# Substitutions in a minibinder against a STAS/SEC14 domain-containing protein

The target was a STAS/SEC14 domain-containing protein from Flavobacteriaceae.

Target sequence: MTSHLNRKLIKRYQLSVGVVYIYENYAISEINEGIALSYENAKELLELGKAHYGKHTPFVFISNRKNSYSFNPTSHFKTIPVFPNLKGFAVVVYDSMNKEIAEMEQSFVNKPVNIFDNLDEAIIWVEKLIVSD

Starting binder sequence: MLSRRERRAARRFQRLERRALRRVLRRIRRDEPLPEILSSNDREGKRRLERLFDREGERVYRRVEAEVEREQ

Predicted complex (target, then binder):
């Protein structure tokens, strides 16, 4: 049981597709400009989640979309079930087109989803999900 | 490491794919019972959506290829 959110970085991973920051109960991904995210190169992200959170450690995934990259939202049908311990999916967007896409993307996810225009508000939302559970 | 030319091409592809994605998502939101497909774990419904995105992805890919060819 967590009485407050631990915001200390555990580890930063440089992947071929981008950077992932691992915290105790949340992870932040920042995919590189121009990447076409595929099942094959998304496996690196899935393996990090498994390694750090397993099937039982509650966490929130934060997609910090600072760069433009492509992603097929039906991929959620296969990736979300891998983590029964995923408590929420946050998307941080910085332009109106990506915001509209994220708003529609949330219909493909059967976990709590929220969309933000800055990372600090996303982390505050993580605290609400992790502390209240 | 991507070259400057490769980065420009990738950004163009990304813009076209985002526009196509938005178009497909608006159509699905209007025409598909997406909440029911997810809540009932409707495998055929999920496969239908996957095929729709695959077809649109192929169209975007071909359009980008044609645009790149014209610029050379």
């Amino acid at each position: 049981m967590t009485s407050h959110l631990n915001r200390k970085l555990i580890k930063r991973y440089q992947l071929s597709v981008g950077v992932v920051y691992i915290y105790e109960n949340y992870a932040i991904s920042e995919i590189n400009e121009g990447i076409a995210l595929s099942y094959e190169n998304a496996k690196e992200l899935l393996e990090l989640g498994k390694a750090h959170y397993g099937k039982h450690t509650p966490f929130v995934f934060i997609s910090n979309r600072k760069n433009s990259y492509s992603f097929n939202p039906t991929s959620h049908f296969k990736t979300i079930p891998v983590f029964p311990n995923l408590k929420g999916f946050a998307v941080v967007v910085y332009d109106s087109m990506n915001k509209e896409i994220a708003e529609m993307e949330q219909s493909f996810v059967n976990k709590p989803v929220n969309i933000f225009d800055n990372l600090d508000e996303a982390i505050i939302w993580v605290e609400k999900l992790i502390v209240s559970d | 490491m991507l070259s400057r030319r490769e980065r420009r091409a990738a950004r163009r592809f990304q813009r076209l794919e985002r526009r196509a994605l938005r178009r497909v998502l608006r159509r699905i939101r209007r025409d598909e019972p997406l909440p029911e497909i997810l809540s009932s774990n409707d495998r055929e419904g999920k496969r239908r959506l996957e095929r729709l995105f695959d077809r649109e992805g192929e169209r975007v890919y071909r359009r980008v290829e044609a645009e790149v060819e014209r610029e050379q």

All structures were predicted, and every outcome came from comparing computed interfaces rather than from measurement.

Trial 1. The binder's Arg43, in helix 3 and without steady contact with the target, was changed to Leu. Computed against the starting design, the first baseline, the outcome was flat for binding. Leucine did not engage the target either, which probably explained the indifference, and it was not kept.

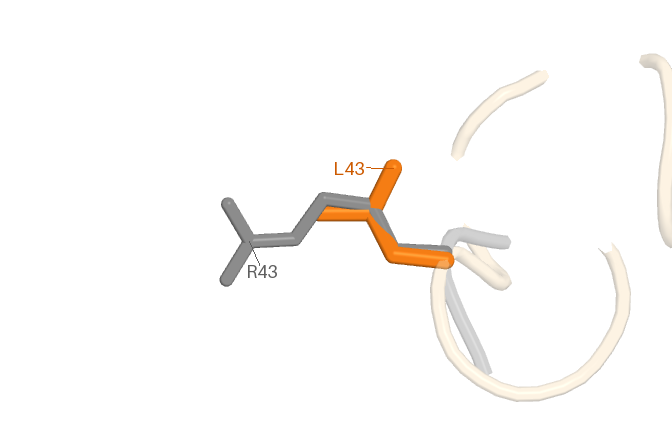
Arg43 to Leu, with the old side chain gray and the new one orange; target residues, blue in close-ups, are too distant to appear here. Throughout, dashed lines are the polar contacts of just the one model drawn; the text counts only contacts that most of the models share.

Trial 2. Arg26 to Thr in helix 1 was paired with Leu34 to Asp in helix 2. Arg26 had formed a salt bridge with target Glu100 and touched Met104, while Leu34 had rested on target Ser107 and Phe108. The predicted verdict was that binding worsened, and the pair was dropped. The variant could not be placed on the target with confidence. Losing the salt bridge or bringing a carboxylate near an aromatic ring could each have been responsible.

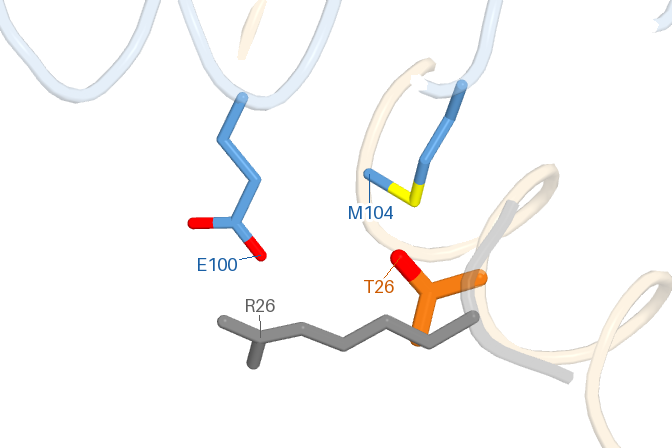
Arg26 to Thr near target Glu100 and Met104, with the variant laid onto the earlier design's pose.

Trial 3. Helix 1 received Arg18 to Leu and Leu21 to Tyr. Arg18 had made a salt bridge with target Asp95, a hydrogen bond to Asn98 and a contact with Met97; Leu21 had touched target Ile101. With both in place, the binder was predicted to outperform the baseline by far, and it became the new baseline. In a shifted pose, Leu18 lay against target Ile101 and Met104, and Tyr21 against Asn72, Pro73 and Met104. Binder Leu2 and Arg7 reached target Glu33, and binder Phe13 reached Ser70, while binder Arg26 lost its contacts and Leu34 left target Phe108. Leucine plausibly suited the nonpolar patch while the broad tyrosine ring spanned more surface, but neither was tested alone.

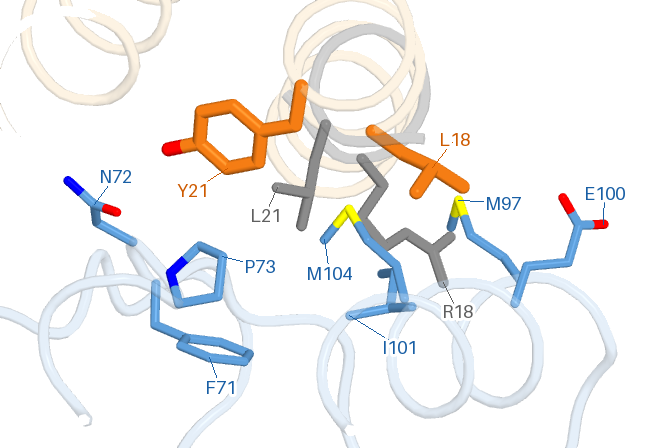
Arg18 to Leu and Leu21 to Tyr among target residues including Asn72, Pro73, Ile101 and Met104.

Trial 4. Arg11 to Lys altered a helix 1 residue that had only grazed target Glu33, Ser68 and Met97. The likely effect, as modelled, was neither stronger nor weaker binding, so arginine stayed. Lysine formed a salt bridge with target Glu33 and a hydrogen bond to Ser68. Such polar pairings may have done little more than replace interactions with water.

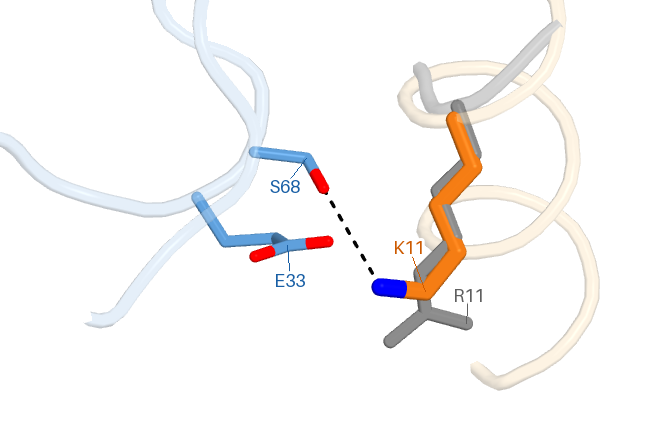
Arg11 to Lys beside target Glu33 and Ser68.

Trial 5. Glu17 to Thr shortened a helix 1 side chain that had brushed target Ser70 and Phe71. The substitution was predicted to make the binder bind no differently and was not retained. Threonine had no persistent contact, suggesting that the glutamate had contributed little.

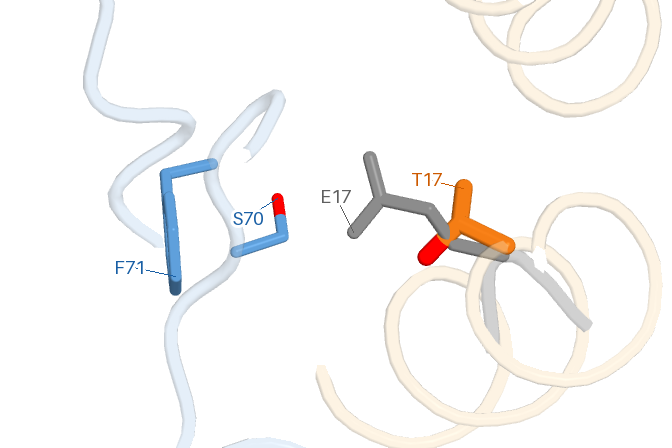
Glu17 to Thr near target Ser70 and Phe71.

Trial 6. Arg11 to Phe in helix 1 came with Phe53 to Lys in helix 3. Arg11 had skimmed target Glu33, Ser68 and Met97, whereas Phe53 had packed against target Asn72, Pro73, Thr74 and Phe108. Computed against the baseline, the outcome was strongly negative for binding, and both were discarded. No reliable pose emerged. Exchanging a well-packed ring for a charged chain seemed the likelier cause, although Phe11 could have contributed.

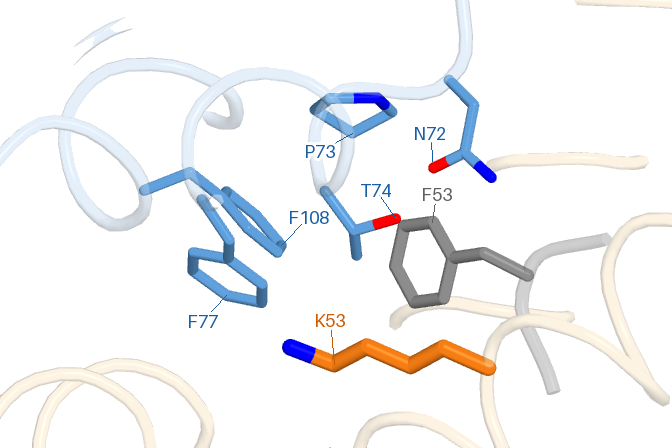
Phe53 to Lys near target Asn72, Pro73, Thr74, Phe77 and Phe108, with the variant laid onto the earlier design's pose.

Trial 7. Gln14 to Val in helix 1 accompanied Leu38 to Asn in helix 2. Gln14 had hydrogen-bonded to target Ser68, Asn98 and the Tyr69 backbone, also touching Met97 and Ile101; Leu38 had lain against target Phe77, Ser107 and Phe108. The predicted verdict was that binding held steady, and the baseline stood. The pose moved, setting Val14 against target Gly34, Ile35, Tyr69 and Ser70. Asn38 kept the leucine's partners and added target Asn110 and a hydrogen bond to the Val109 backbone. The new contacts may have offset those lost.

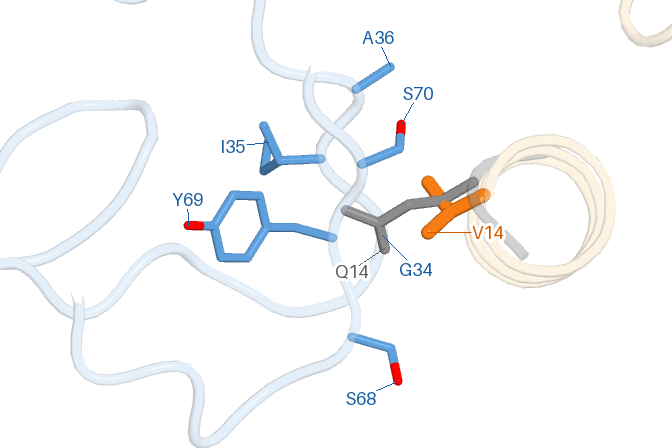
Gln14 to Val near target Gly34, Ile35, Tyr69 and Ser70, with the old binder laid onto the new pose.

Trial 8. Glu17 to Tyr put a ring at the helix 1 position that had lightly touched target Ser70 and Phe71. With it in place, the binder was predicted to underperform the baseline by a wide margin, and glutamate stayed. Tyrosine packed against both residues, but binder Arg7, Leu18 and Leu49 lost contact with target Glu33, Met104 and Thr74, respectively. Since threonine had been tolerated, added bulk disturbing the wider fit was a likelier explanation than lost charge.

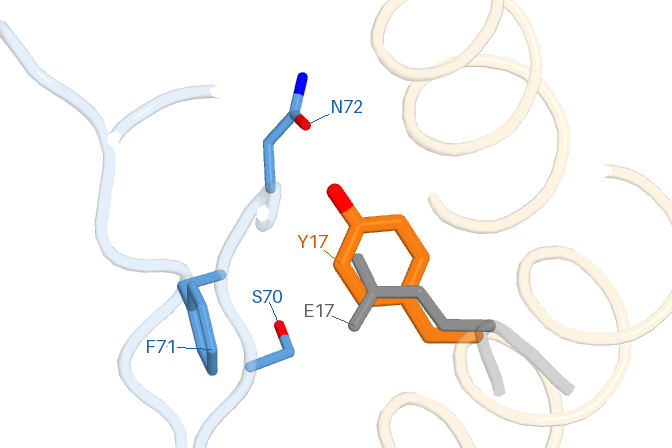
Glu17 to Tyr beside target Ser70, Phe71 and Asn72.

Trial 9. Helix 1 took Arg7 to Asn, Phe13 to Thr and Leu18 to Ile. On the target, Arg7 had touched Glu33, Phe13 had touched Ser70, and Leu18 had touched Ile101 and Met104. The expected effect was weaker binding, and none was kept. Asn7 and Thr13 scarcely reached their partners, and Ile18 met target Met97 and Ile101 but not Met104. Shorter reach or altered branching might have loosened the fit, though the effects could not be separated.

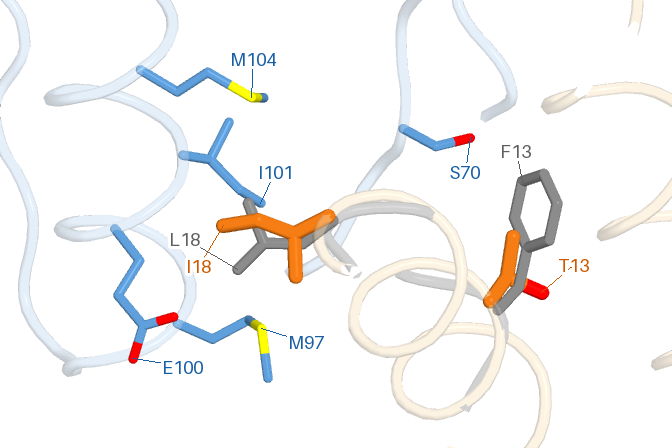
Leu18 to Ile and Phe13 to Thr with target Ser70, Met97, Glu100, Ile101 and Met104.

Trial 10. Phe13 to Arg replaced the helix 1 ring that had rested on target Ser70. This was predicted to make the binder bind better, and it entered the baseline. Arginine kept the packing and added a hydrogen bond to Ser70, to which binder Glu17 now also bonded. Binder Gln14 gained contact with target Tyr69, and Leu18 with target Glu100. A long hydrogen-bond donor probably suited the serine better than a nonpolar ring had.

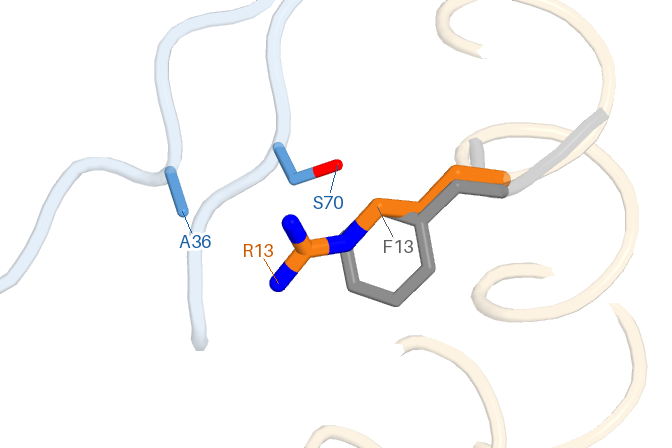
Phe13 to Arg beside target Ala36 and Ser70.

Trial 11. Arg15 to Glu in helix 1 was combined with Lys46 to Met in helix 3. The old residues had leaned on target Met97 and Phe77, respectively. Computed against the baseline, the result was sharply negative for binding, and the pair was rejected. Both new residues kept those partners, but binder Leu38 lost target Ser107 and Phe108, and binder Glu50 lost Thr74, despite some gains along helix 1. Reversing a charge in the region of target Asp95 and Glu100 may have unsettled the interface, although the contacts showed no direct repulsion.

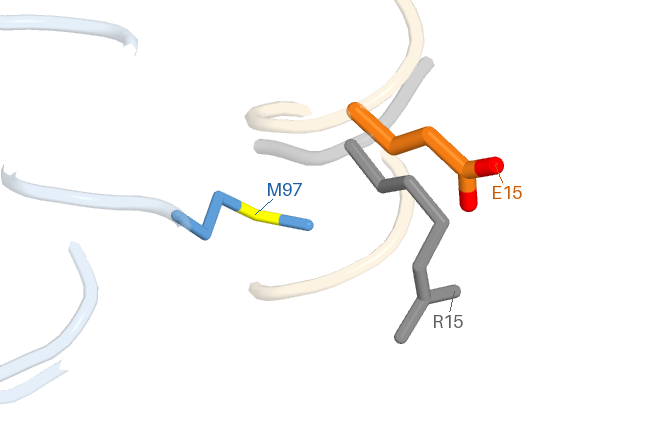
Arg15 to Glu beside target Met97.

Trial 12. Ala10 to Tyr and Gln14 to Tyr in helix 1 joined Phe53 to Tyr in helix 3. Ala10 had grazed target Glu33, Gly34 and Ser68; Gln14 had hydrogen-bonded to target Ser68, Tyr69 and Asn98; Phe53 had contacted target Asn72, Pro73, Thr74 and Phe108. The predicted verdict was that binding worsened greatly, and all were dropped. Tyr10 touched target Gly34, Tyr14 retained only the hydrogen bond to the Tyr69 backbone among the glutamine's bonds, and Tyr53 lost target Thr74 and Phe108. Crowding, lost bonds and poorer packing were all plausible causes.

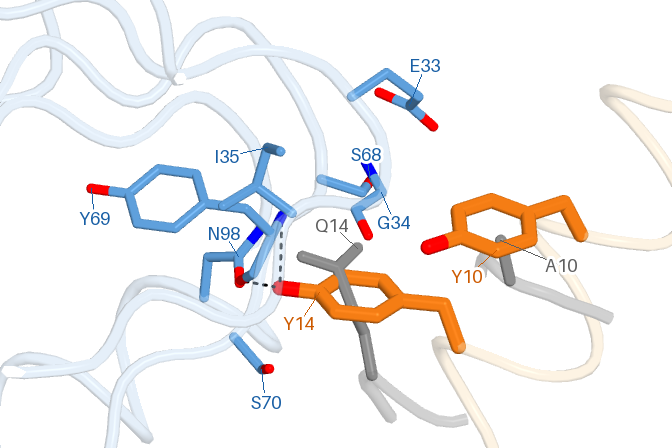
Gln14 to Tyr and Ala10 to Tyr near target Gly34, Ser68, Tyr69 and Asn98, with the old binder laid onto the new pose.

Trial 13. Lys46 to Met was tried alone, at the helix 3 position that had touched target Phe77. With methionine in place, the binder was predicted to match the baseline, which remained unchanged. Met46 still met Phe77, now joined by binder Leu34 and Glu50, but Glu50 lost target Thr74 and a salt bridge with Lys78. This neutral result pointed to Arg15 to Glu as the main liability in trial 11.

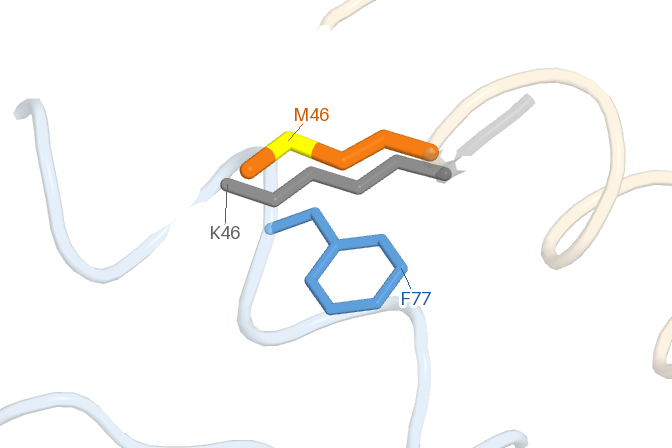
Lys46 to Met beside target Phe77.

Trial 14. Leu2 to Arg in the N-terminal loop came with Gln14 to Tyr and Leu25 to Gln in helix 1. Leu2 had touched target Glu33, Gln14 had bonded to target Ser68, Tyr69 and Asn98, and Leu25 had sat against target Met104 and Phe108. The expected effect was much weaker binding, and the set was discarded. Arg2 made no lasting contact, Tyr14 hydrogen-bonded only to Asn98, and Gln25 kept its neighbours while bonding to target Ser107. Tyrosine had again thinned the polar network, a plausible cause, though an amide on a nonpolar patch might also have been costly.

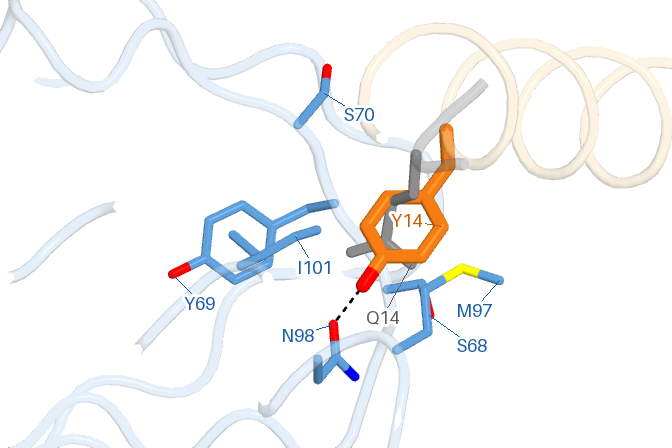
Gln14 to Tyr among target Ser68, Tyr69, Ser70, Met97, Asn98 and Ile101.

Trial 15. Helix 1 received Arg11 to His and Glu17 to Tyr. In this baseline Arg11 had touched target Met97, and Glu17 had packed against and hydrogen-bonded to target Ser70. The pair was predicted to make the binder bind far worse and was not kept. His11 bonded to target Ser68, while Tyr17 touched Ser70 without a hydrogen bond. Farther away, binder Leu38 lost target Phe108, and binder Glu50 lost Thr74 and Lys78. The resemblance to trial 8 suggested that tyrosine's bulk was again involved.

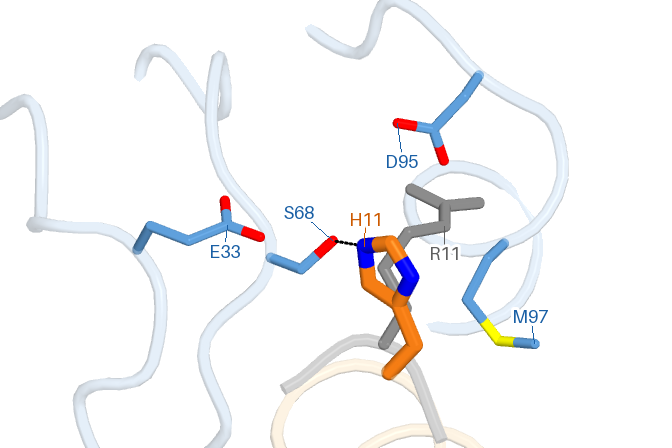
Arg11 to His with target Glu33, Ser68, Asp95 and Met97.

Trial 16. Arg29 to Asn in helix 1 accompanied Lys46 to Met and Leu49 to Ile in helix 3. Arg29 had lacked a steady partner, Lys46 had touched target Phe77, and Leu49 had touched target Thr74, Phe77 and Phe108. Computed against the baseline, the outcome was positive for binding, and all three were carried forward. Asn29 remained free, while Met46 and Ile49 packed against Phe77, which binder Leu34 and Glu50 also reached. A snugger nonpolar surround for that ring may have helped. However, Met46 alone had drawn in the same neighbours without benefit, so the contacts did not fully explain the gain.

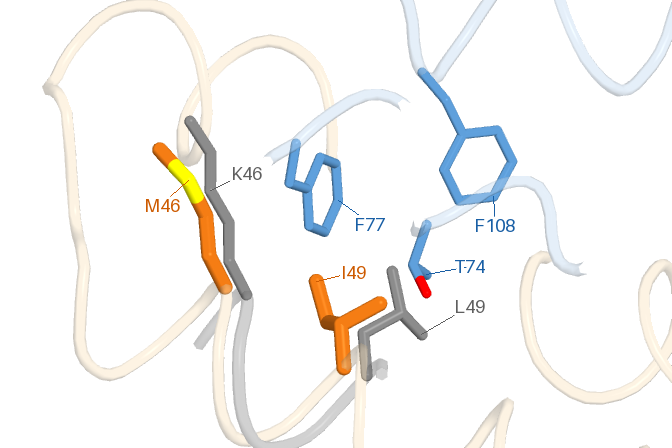
Leu49 to Ile and Lys46 to Met with target Thr74, Phe77 and Phe108.

Trial 17. Glu58 to Arg reversed a charge in helix 3 at a position with no regular target contact. The predicted verdict was steady binding, and glutamate stayed. Arginine found no partner either, presumably lying too far from the target to matter.

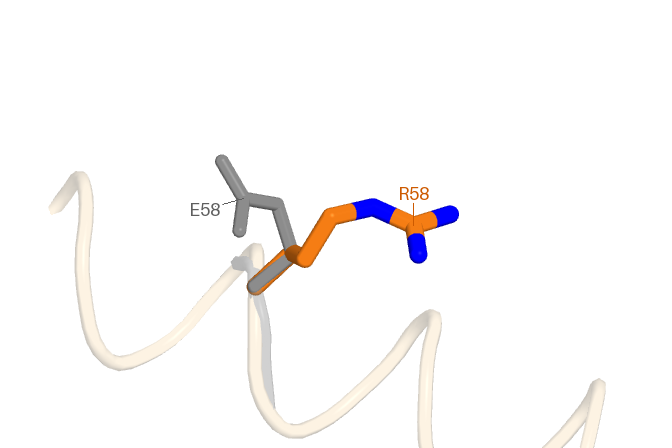
Glu58 to Arg, with no target residue near enough to be drawn.

Trial 18. Arg27 to Gln, Ser40 to Ala and Tyr61 to Ala fell in helices 1, 2 and 3, respectively, and none of the old residues had consistently touched the target. With these in place, the binder was predicted to match the baseline, which was retained. The new residues also stayed off the interface, and an added contact between binder Tyr21 and target Asn72 apparently counted for little.

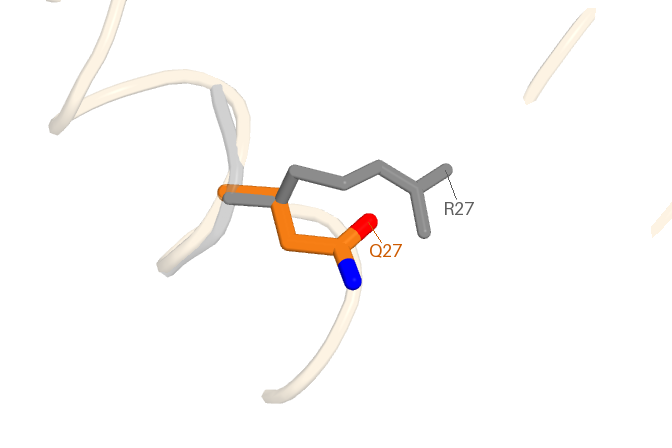
Arg27 to Gln, with no target residue close enough to appear.

Trial 19. Glu17 to Asp and Arg22 to Gln in helix 1 came with Gly45 to Ala in helix 3. Glu17 had hydrogen-bonded to target Ser70, Arg22 had formed a salt bridge with target Glu100, and Gly45 had lacked a stable contact. The expected effect was neither stronger nor weaker binding, and the set was not adopted. Asp17 only brushed Ser70, Gln22 only brushed target Glu100 and Met104, and Ala45 stayed clear. The two lost polar links therefore appeared dispensable, at least in this combination.

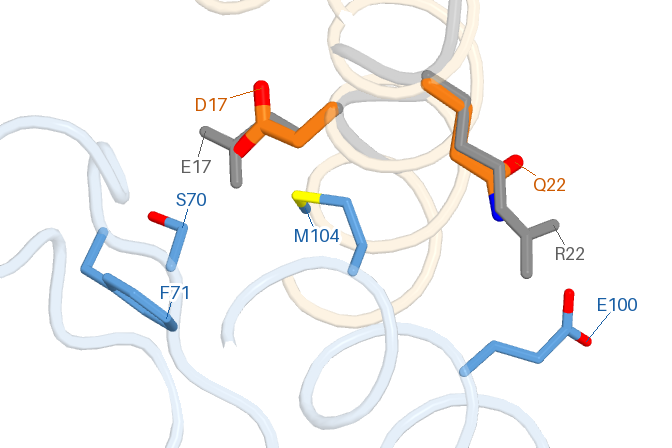
Arg22 to Gln and Glu17 to Asp with target Ser70, Phe71, Glu100 and Met104.

The best design was that of trial 16, carrying Phe13 to Arg, Arg18 to Leu, Leu21 to Tyr, Arg29 to Asn, Lys46 to Met and Leu49 to Ile. Its interface was modelled with confidence, and its predicted binding was far better than that of the starting design.

Final binder sequence: MLSRRERRAARRRQRLELRAYRRVLRRINRDEPLPEILSSNDREGMRRIERLFDREGERVYRRVEAEVEREQ

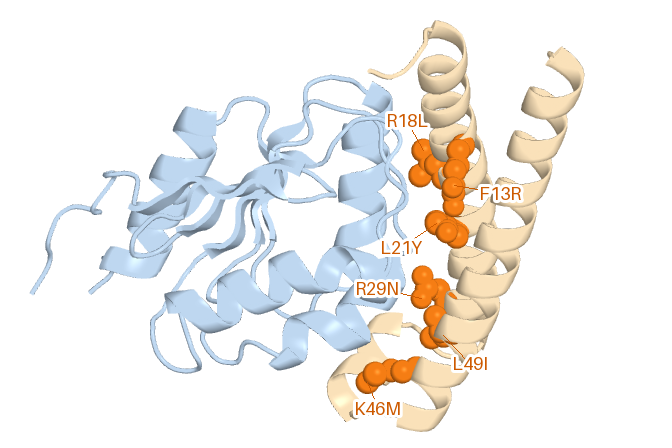
The whole final complex, with the target pale blue, the binder pale orange and the side chains that differ from the start as orange spheres.

The predictions favored a binder that covered the target's nonpolar surface at Pro73, Phe77, Ile101, Met104 and Phe108. The largest gain came from binder Leu18 and Tyr21 together, an aliphatic chain on target Ile101 and Met104 beside a ring reaching Pro73. Binder Leu25, Leu34, Leu38 and Phe53 met target Phe108, and nonpolar Met46 and Ile49, adopted together with Asn29, lay against target Phe77.

Along the target loop from Ser68 to Ser70, the predictions favored hydrogen-bonding side chains: arginine at binder position 13 and glutamine at 14, although valine at 14 was tolerated alongside Asn38 in a shifted pose. Position 17 accepted glutamate, aspartate or threonine, and substitutions confined to positions off the interface made no evident difference.

The clearest things to avoid were tyrosine at binder position 17 and, by inference, glutamate at 15. Tyrosine at 14, lysine or tyrosine at 53, and polar replacements for Leu25 or Leu34 were also suspect, though seen only in combinations. A new local contact did not ensure stronger predicted binding, particularly when packing elsewhere was lost.